Substitutions in a minibinder against oxidized purine nucleoside triphosphate hydrolase

The binder covered a surface of oxidized purine nucleoside triphosphate hydrolase where strands, loops and short helices brought together aromatic side chains, exposed backbone and a few charges. Nothing was tested at the bench: the structures and all effects on binding were model predictions.

Target sequence: MDVSLCLIVRREDGKIRHVLLAMKKRGFGRGWWNGSGGKIEKNETVEQCAVRETGEEIGLTISESHLKKAGVIDFFFPSNPEWDQRMHVYLVGSWQGEPAETEEMRPKWFRTEEVPYNEMWPTDAYWLPQVLEGKMVTGSFTIGEDYQIFKNRIKEVKSLE

Starting binder: MSELIEQMKEYLKENLSPEQYEKAIEPLDDFLSKNPNISEQDLQMAFFFIKRRFSDDSDFTFF

Predicted structure:
């Protein structure tokens, strides 16, 4: 399946200095930070999904024309192949509105050096630092039977298709 | 760590049916015995997948 992830960023002197993350407010995953995103809907593109989920989850209006693709990451679950997914990562530096807390998510700005990787999916530490440095990444993770990262293959690329 | 594990087991008991709980608790206990030095973050990741595997919801996303 395809999912979108949108990272709202602030740049200073052409470099990313802040990223907006949102904390999940409910359920067992409560307290973990992520970008805005989700599974694409029927007849929806991954870009349309990024726009829709950003509005729903954090209250920001973004334009598809402002999306910058920053990564394509595959996740493989040999014990649960129905969970296999392709994550499309987007950066956005321009938006309308103010980040808003919802019943599901609490948004917060982080300086790039203060991103709380120990309160995020462990896979994020392998790719998000490079994306925040302005790199484009591709690769994959394999999540083993013990639900730990068995393999990771993340690399910088010059273009994404 | 023992406090986090206790919270995990309580969450399973409260959020799974008794049948689902019985199926989940054995793999969780086995996992814990094999990974005594696991970090809290990695334990939470494993727990999320165990919960998802033994719930009625077959779909998973990171969101």
């Amino acid at each position: 399946m395809d999912v979108s992830l949108c990272l709202i960023v602030r740049r200073e002197d052409g470099k990313i200095r802040h990223v907006l993350l949102a904390m999940k407010k409910r359920g067992f995953g409560r307290g973990w930070w992520n970008g805005s995103g989700g599974k694409i809907e029927k007849n929806e593109t991954v870009e349309q999904c990024a726009v829709r989920e950003t509005g729903e989850e954090i209250g920001l209006t973004i334009s598809e024309s402002h999306l910058k693709k920053a990564g394509v990451i595959d996740f493989f679950f040999p014990s649960n192949p129905e969970w296999d997914q392709r994550m499309h990562v987007y950066l956005v530096g321009s938006w309308q509105g103010e980040p808003a807390e919802t019943e599901e998510m609490r948004p917060k700005w982080f300086r790039t050096e203060e991103v709380p990787y120990n309160e995020m999916w462990p896979t994020d530490a392998y790719w998000l630092p490079q994306v925040l440095e302005g790199k484009m990444v591709t690769g994959s993770f394999t999540i083993g039977e013990d639900y730990q990262i068995f393999k990771n293959r993340i690399k910088e690329v010059k273009s994404l298709e | 760590m023992s406090e986090l594990i206790e919270q995990m087991k309580e969450y399973l008991k409260e959020n799974l049916s008794p049948e689902q709980y019985e199926k989940a608790i054995e793999p969780l206990d086995d996992f814990l015995s094999k990974n005594p030095n696991i970090s809290e973050q990695d334990l939470q990741m494993a727990f999320f997948f165990i919960k998802r595997r033994f719930s009625d919801d077959s779909d998973f996303t990171f969101f």

The 63-residue binder laid its third helix across target W32, W83, W121 and Y147, and its tail reached toward target V3, L5 and G37. Below, substituted positions belong to the binder and their contact partners to the target. Each mutant was compared with the reference, the best design up to that point.

The first mutant was M45F + F49M + F60Y + F63D. M45, F49 and F60 had all rested against W121, while F63 lay by V3, L5 and G37. The calculation strongly suggested no particular placement for this mutant and disfavored it. Putting a carboxylate in F63's greasy site may have hurt, though the substitutions could not be separated.

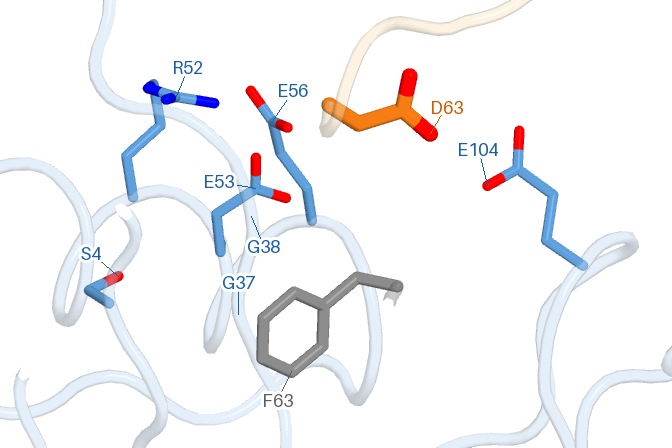
F63D laid onto the earlier pose near target G37, G38, E53 and E56, with the old side chain gray, the new one orange and target residues blue. Dashes in these pictures mark polar contacts in a single prediction; some don't hold up in repeat predictions, and the text doesn't count them.

In D42N + F48Q, D42 had made a backbone hydrogen bond with Q148, and F48 had touched W121. The pair was favored and became the reference. N42 kept its bond, while Q48 stayed against W121, reached F28 and hydrogen-bonded to the backbone of G29 and R30. An amide could satisfy that loop as a phenyl ring could not, a plausible source of the gain.

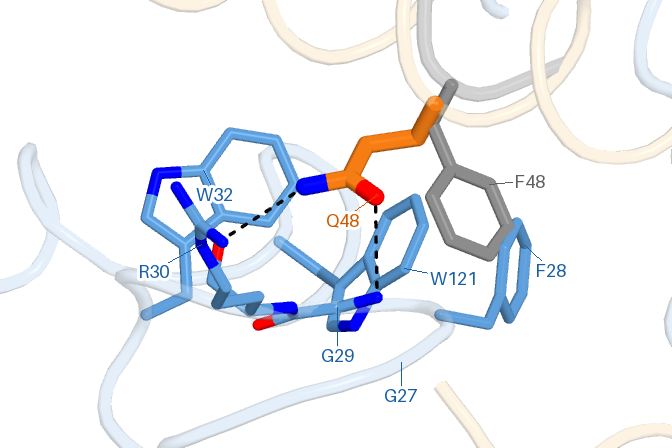
F48Q beside target F28, G29, R30 and W121.

M45L + Q48E + F49L altered M45's contact with W121, P122 and I143, Q48's loop bonds, and F49's seat among F28, F77, W83, W121 and Y147. The calculation disfavored it. L45 traded I143 for I149, E48 lost the R30 bond, and L49 retained only F77 and W83, suggesting a looser fit overall.

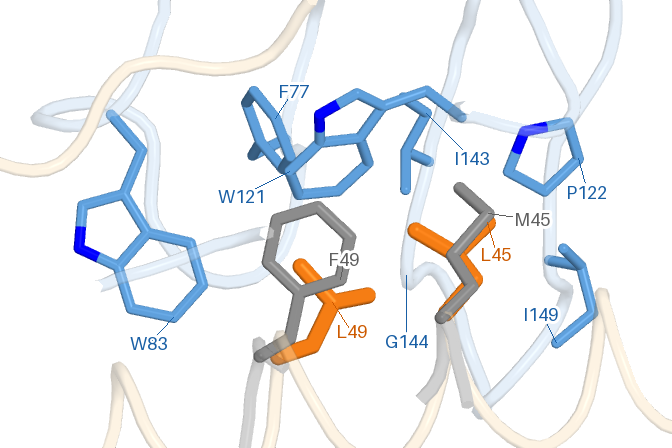
F49L and M45L among target F77, W83, W121 and I143.

Next came I38R + Q44K + F60P + F62L. I38 had grazed Q148, Q44 lay on W32, F60 touched F28, and F62 only brushed V3 and Q85. This set was favored and carried forward. L62 settled against V3, L5 and G37 and made a backbone bond with W121; K44 stayed on W32, while R38 and P60 touched little. A better-seated tail was one possible explanation.

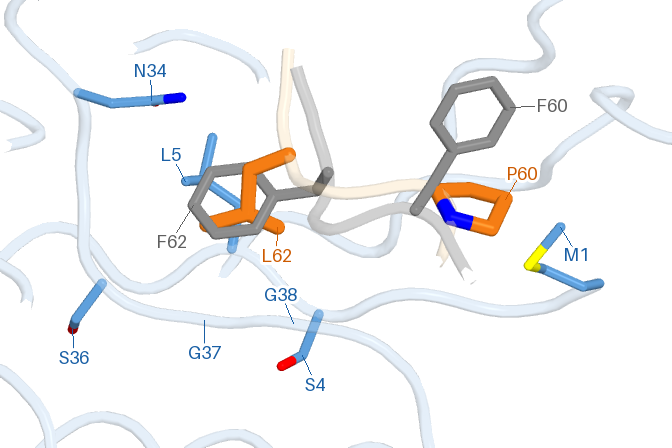
F62L and F60P near target L5, N34 and G37.

K44R + F49L changed the residues on W32 and in the aromatic cluster. The calculation had no clear preference, so the reference stood. R44 still covered W32, and L49 kept F49's partners except W121. Leucine thus seemed tolerable here.

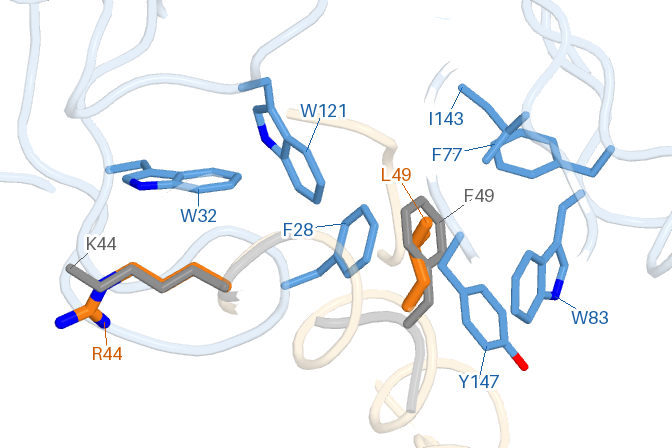
F49L and K44R with target W32, F77, W83 and W121.

In N35H + R52A + R53K, N35 had barely reached D146, both arginines leaned on W83, and R52 also touched F28. Favored by the calculation, this became the reference. H35 hydrogen-bonded to D146, A52 kept F28, and K53 kept W83. The new bond probably helped, as might have reduced crowding at W83, where the binder's P60 now made contact.

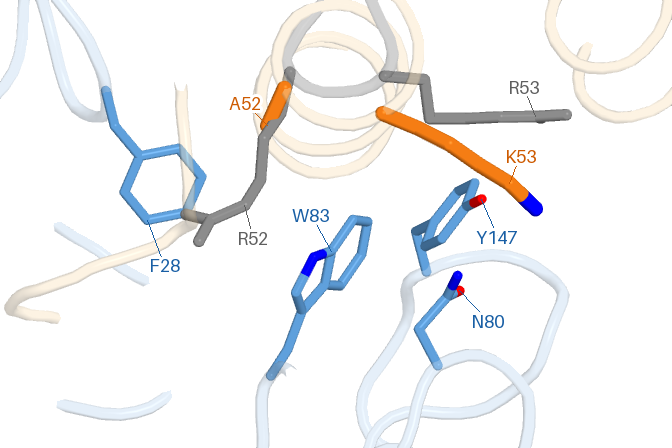
R53K and R52A near target F28 and W83.

F31Y + F49H replaced the phenylalanines against Q148 and within the aromatic cluster. It was heavily disfavored, with no reliable binding mode. A polar imidazole may have suited the cluster poorly, although Y31 could have shared the blame.

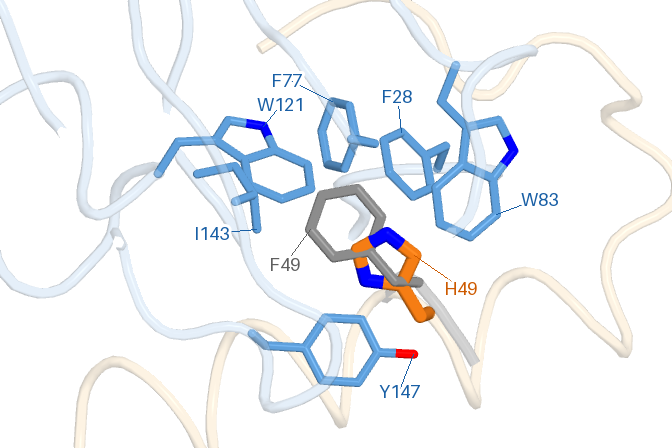
F49H among target F28, F77, W83, W121 and Y147.

Q48N + K53Q + P60I involved the loop-binding glutamine and the lysine and proline beside W83. The calculation disfavored the combination. Q53 added hydrogen bonds to N80 and Y147, and I60 preserved proline's contacts, but N48 lost R30. The shorter amide may have lacked the reach.

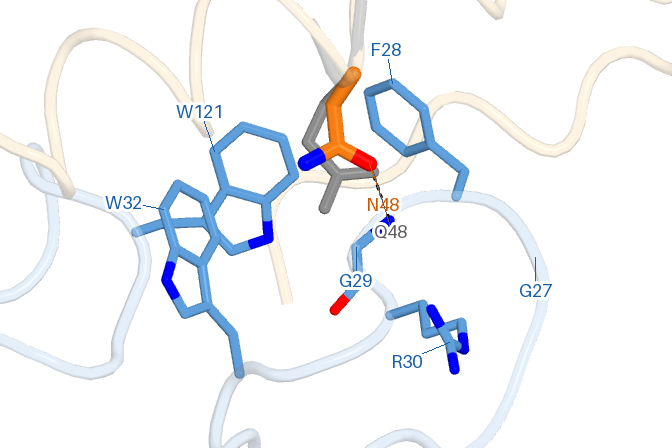
Q48N beside target F28, G29, R30 and W121.

Y11N + M45S + Q48I + K53I removed a light touch on R30, the methionine over W121 and P122, the loop-binding amide and the lysine on W83. This was strongly disfavored, and its placement was uncertain. Losing both the methionine's bulk and the amide's bonds may have undermined the helix's grip.

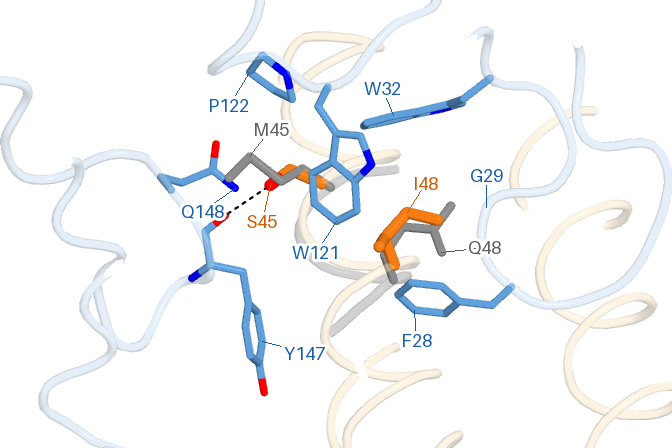
Q48I and M45S near target F28, G29, W121 and P122.

In M45R + P60S + L62Q, M45 had covered W121 and I143, P60 touched F28 and W83, and L62 lay against L5, G37 and G38. The calculation disfavored it by a wide margin. The binder shifted: R45 left W121 and I143, S60 made little contact, Q62 lost L5, and the H35 bond to D146 disappeared. Polar groups probably fitted these hydrophobic sites badly.

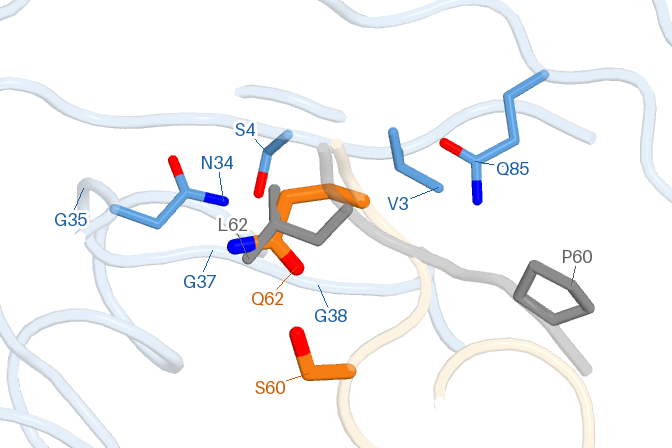
L62Q and P60S near target V3, G37, G38 and Q85.

Q41M + F49I + K53A + F63E replaced Q41, which bonded to the backbone of Y117 and M120, the W83 neighbors F49 and K53, and F63, then among F75, F77 and W121. It too was strongly disfavored, and no convincing complex emerged. Lost hydrogen bonds and a buried acid were both possible causes.

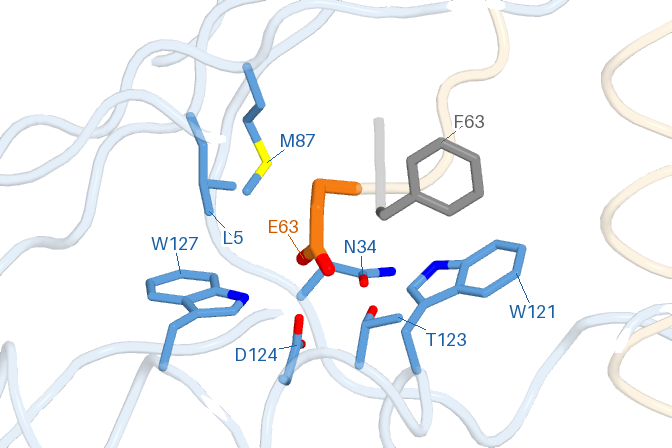
F63E near target L5, M87, W121 and D124.

For R38T + K51M + F63V, neither R38 nor K51 had a steady partner, while F63 sat among aromatics. The calculation favored this mutant, making it the reference. T38 and M51 remained unengaged, but V63 nestled against V3, L5, G37, G38 and M87, with a backbone bond to K24. The compact side chain seemed to suit that site, although it was never tested alone.

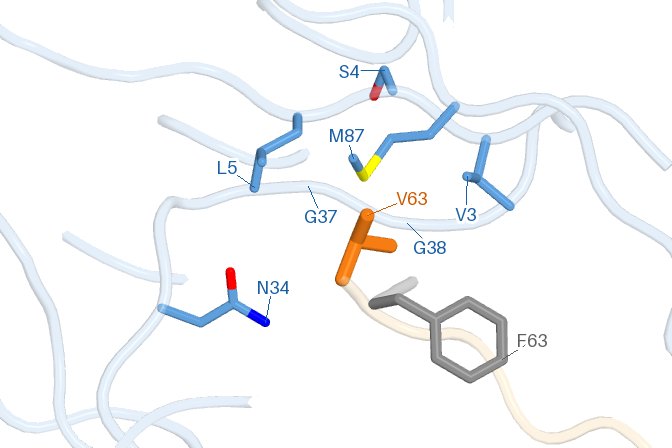
F63V with target V3, L5, G37 and M87, the old binder laid onto the new pose.

E26K + D59P + T61A changed the unengaged E26, the D59 salt bridge to K39, and T61 against V3 and K39. It was neither favored nor disfavored, and was not kept. P59 touched M1 and W83 and bonded to K39 through the backbone, perhaps compensating for the salt bridge; A61 kept only K39.

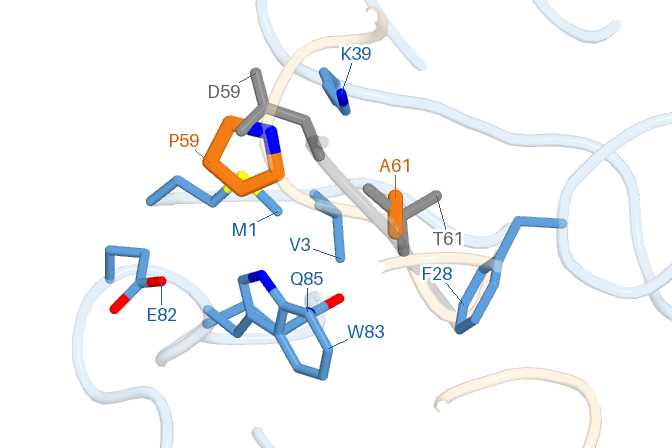
T61A and D59P near target M1, V3, K39 and W83.

K44V + Q48W + P60N + V63W replaced residues on W32, the G29 loop, W83 and the L5 site, respectively. The result was about even, leaving the reference in place. V44 retained W32, N60 touched little, and W63 moved to M1, K39 and Q85. W48 spread along G27 to R30, where broad contact may have offset the missing hydrogen bonds.

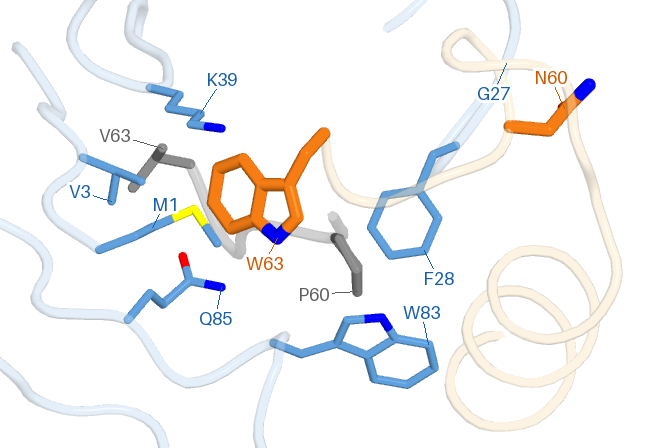
V63W and P60N near target M1, F28, K39 and Q85, the old binder laid onto the new pose.

In M45S + I50L + T61A, M45 had touched W121, P122 and I143, I50 had met Y147, and T61 lay by V3 and K39. The calculation disfavored it. L50 kept Y147, but A61 lost V3, and S45 lost W121 and I143, probably leaving that patch underfilled.

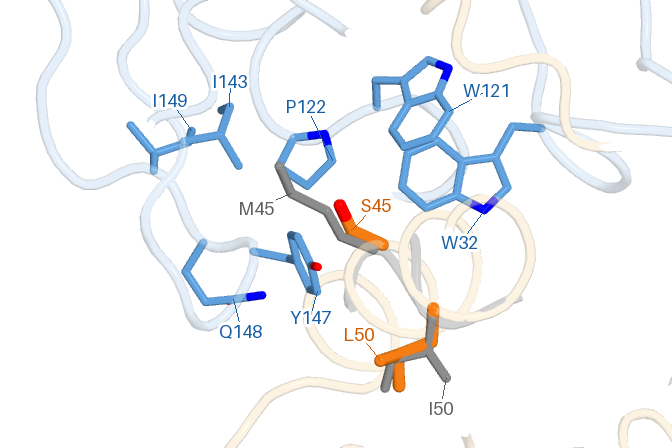
M45S and I50L near target W121, P122, I143 and Y147.

M45S + I50L repeated those helix substitutions, at the I143 and Y147 contacts, with T61 intact. It was also disfavored, so the penalty did not require T61A. S45 again missed I143 and L50 scarcely reached Y147; either could have mattered.

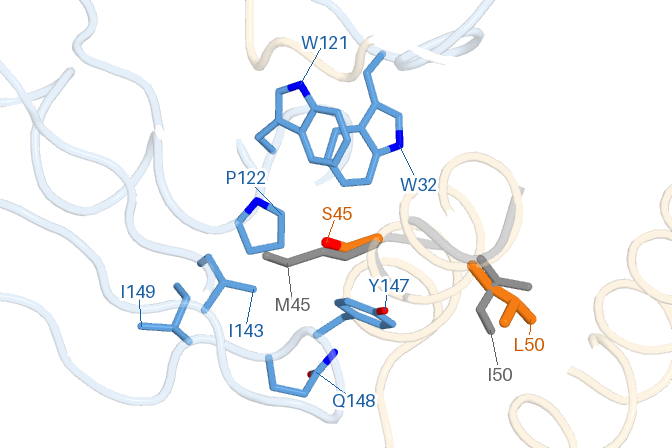
M45S and I50L with target W121, I143 and Y147.

Q41E + I50V + L62G altered the amide bonded to Y117 and M120, the Y147 contact, and the leucine now against F75 and W121. It was sharply disfavored. E41 lost its bonds, V50 lost Y147, and G62 kept only a backbone bond with W121. A carboxylate cannot donate to backbone carbonyls, and the smaller residues probably left gaps.

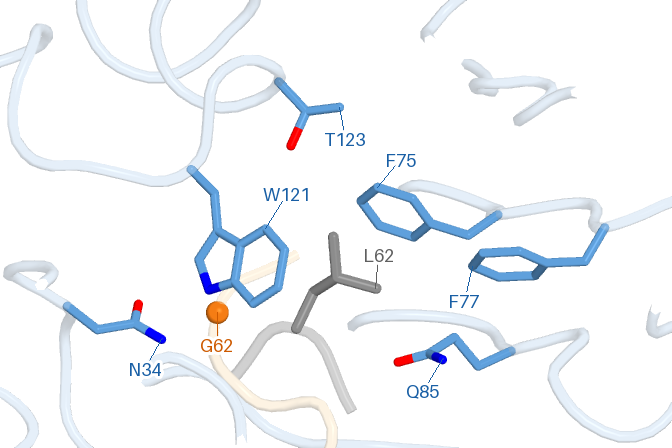
L62G near target N34, F75, Q85 and W121.

Q48F + P60F + V63D replaced the loop-binding amide, the proline on F28 and W83, and the valine by L5 and M87. The calculation strongly disfavored it. F48 made no loop bonds, F60 hardly touched the target, and D63 lay close to E57, suggesting charge repulsion on top of lost packing.

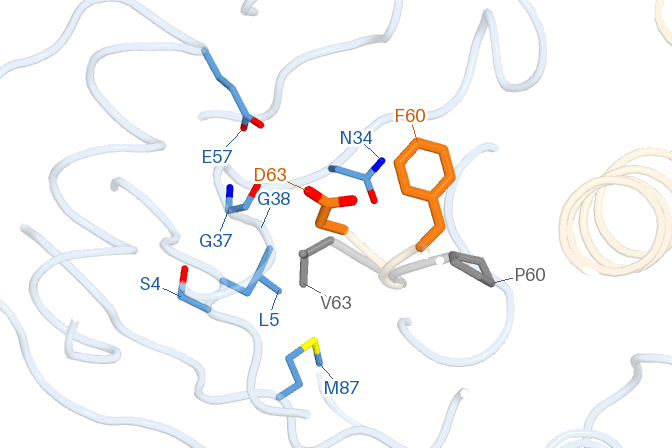
V63D and P60F near target L5, G37, E57 and M87.

The best design overall was therefore the one reached with R38T + K51M + F63V, strongly favored over the start and with a confidently predicted interface. It carried N35H + I38T + D42N + Q44K + F48Q + K51M + R52A + R53K + F60P + F62L + F63V.

Final binder: MSELIEQMKEYLKENLSPEQYEKAIEPLDDFLSKHPNTSEQNLKMAFQFIMAKFSDDSDPTLV

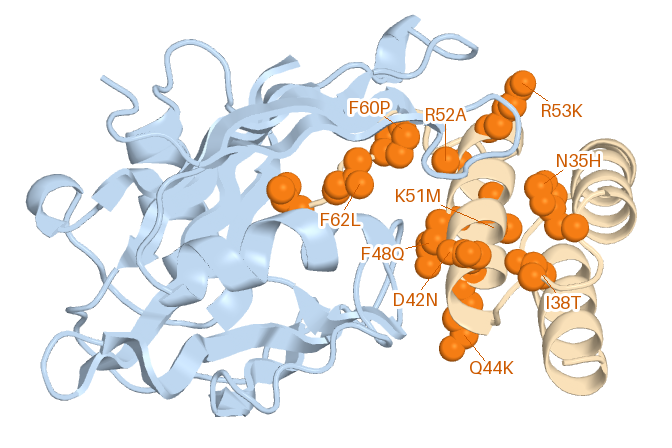
The final complex, with the target pale blue, the binder pale orange and side chains differing from the start as orange spheres.

With substitutions always made in groups, preferences at single positions remained inferences. The predictions favored a hydrophobic center on the binder's third helix: methionine at 45 over target W121, P122 and I143, phenylalanine at 49 in the aromatic cluster (leucine was tolerated once), and isoleucine at 50 against Y147. Around it they favored hydrogen-bonding side chains: glutamine at 41 for the Y117 and M120 backbone, glutamine at 48 for the G29 and R30 backbone (tryptophan was tolerated), and histidine at 35 for D146. In the tail they favored proline at 60, leucine at 62 and valine at 63. The choices to avoid were small or charged residues at 45, histidine at 49, glycine or glutamine at 62, and acids at 41, 48 and especially 63, where every one appeared in a disfavored mutant.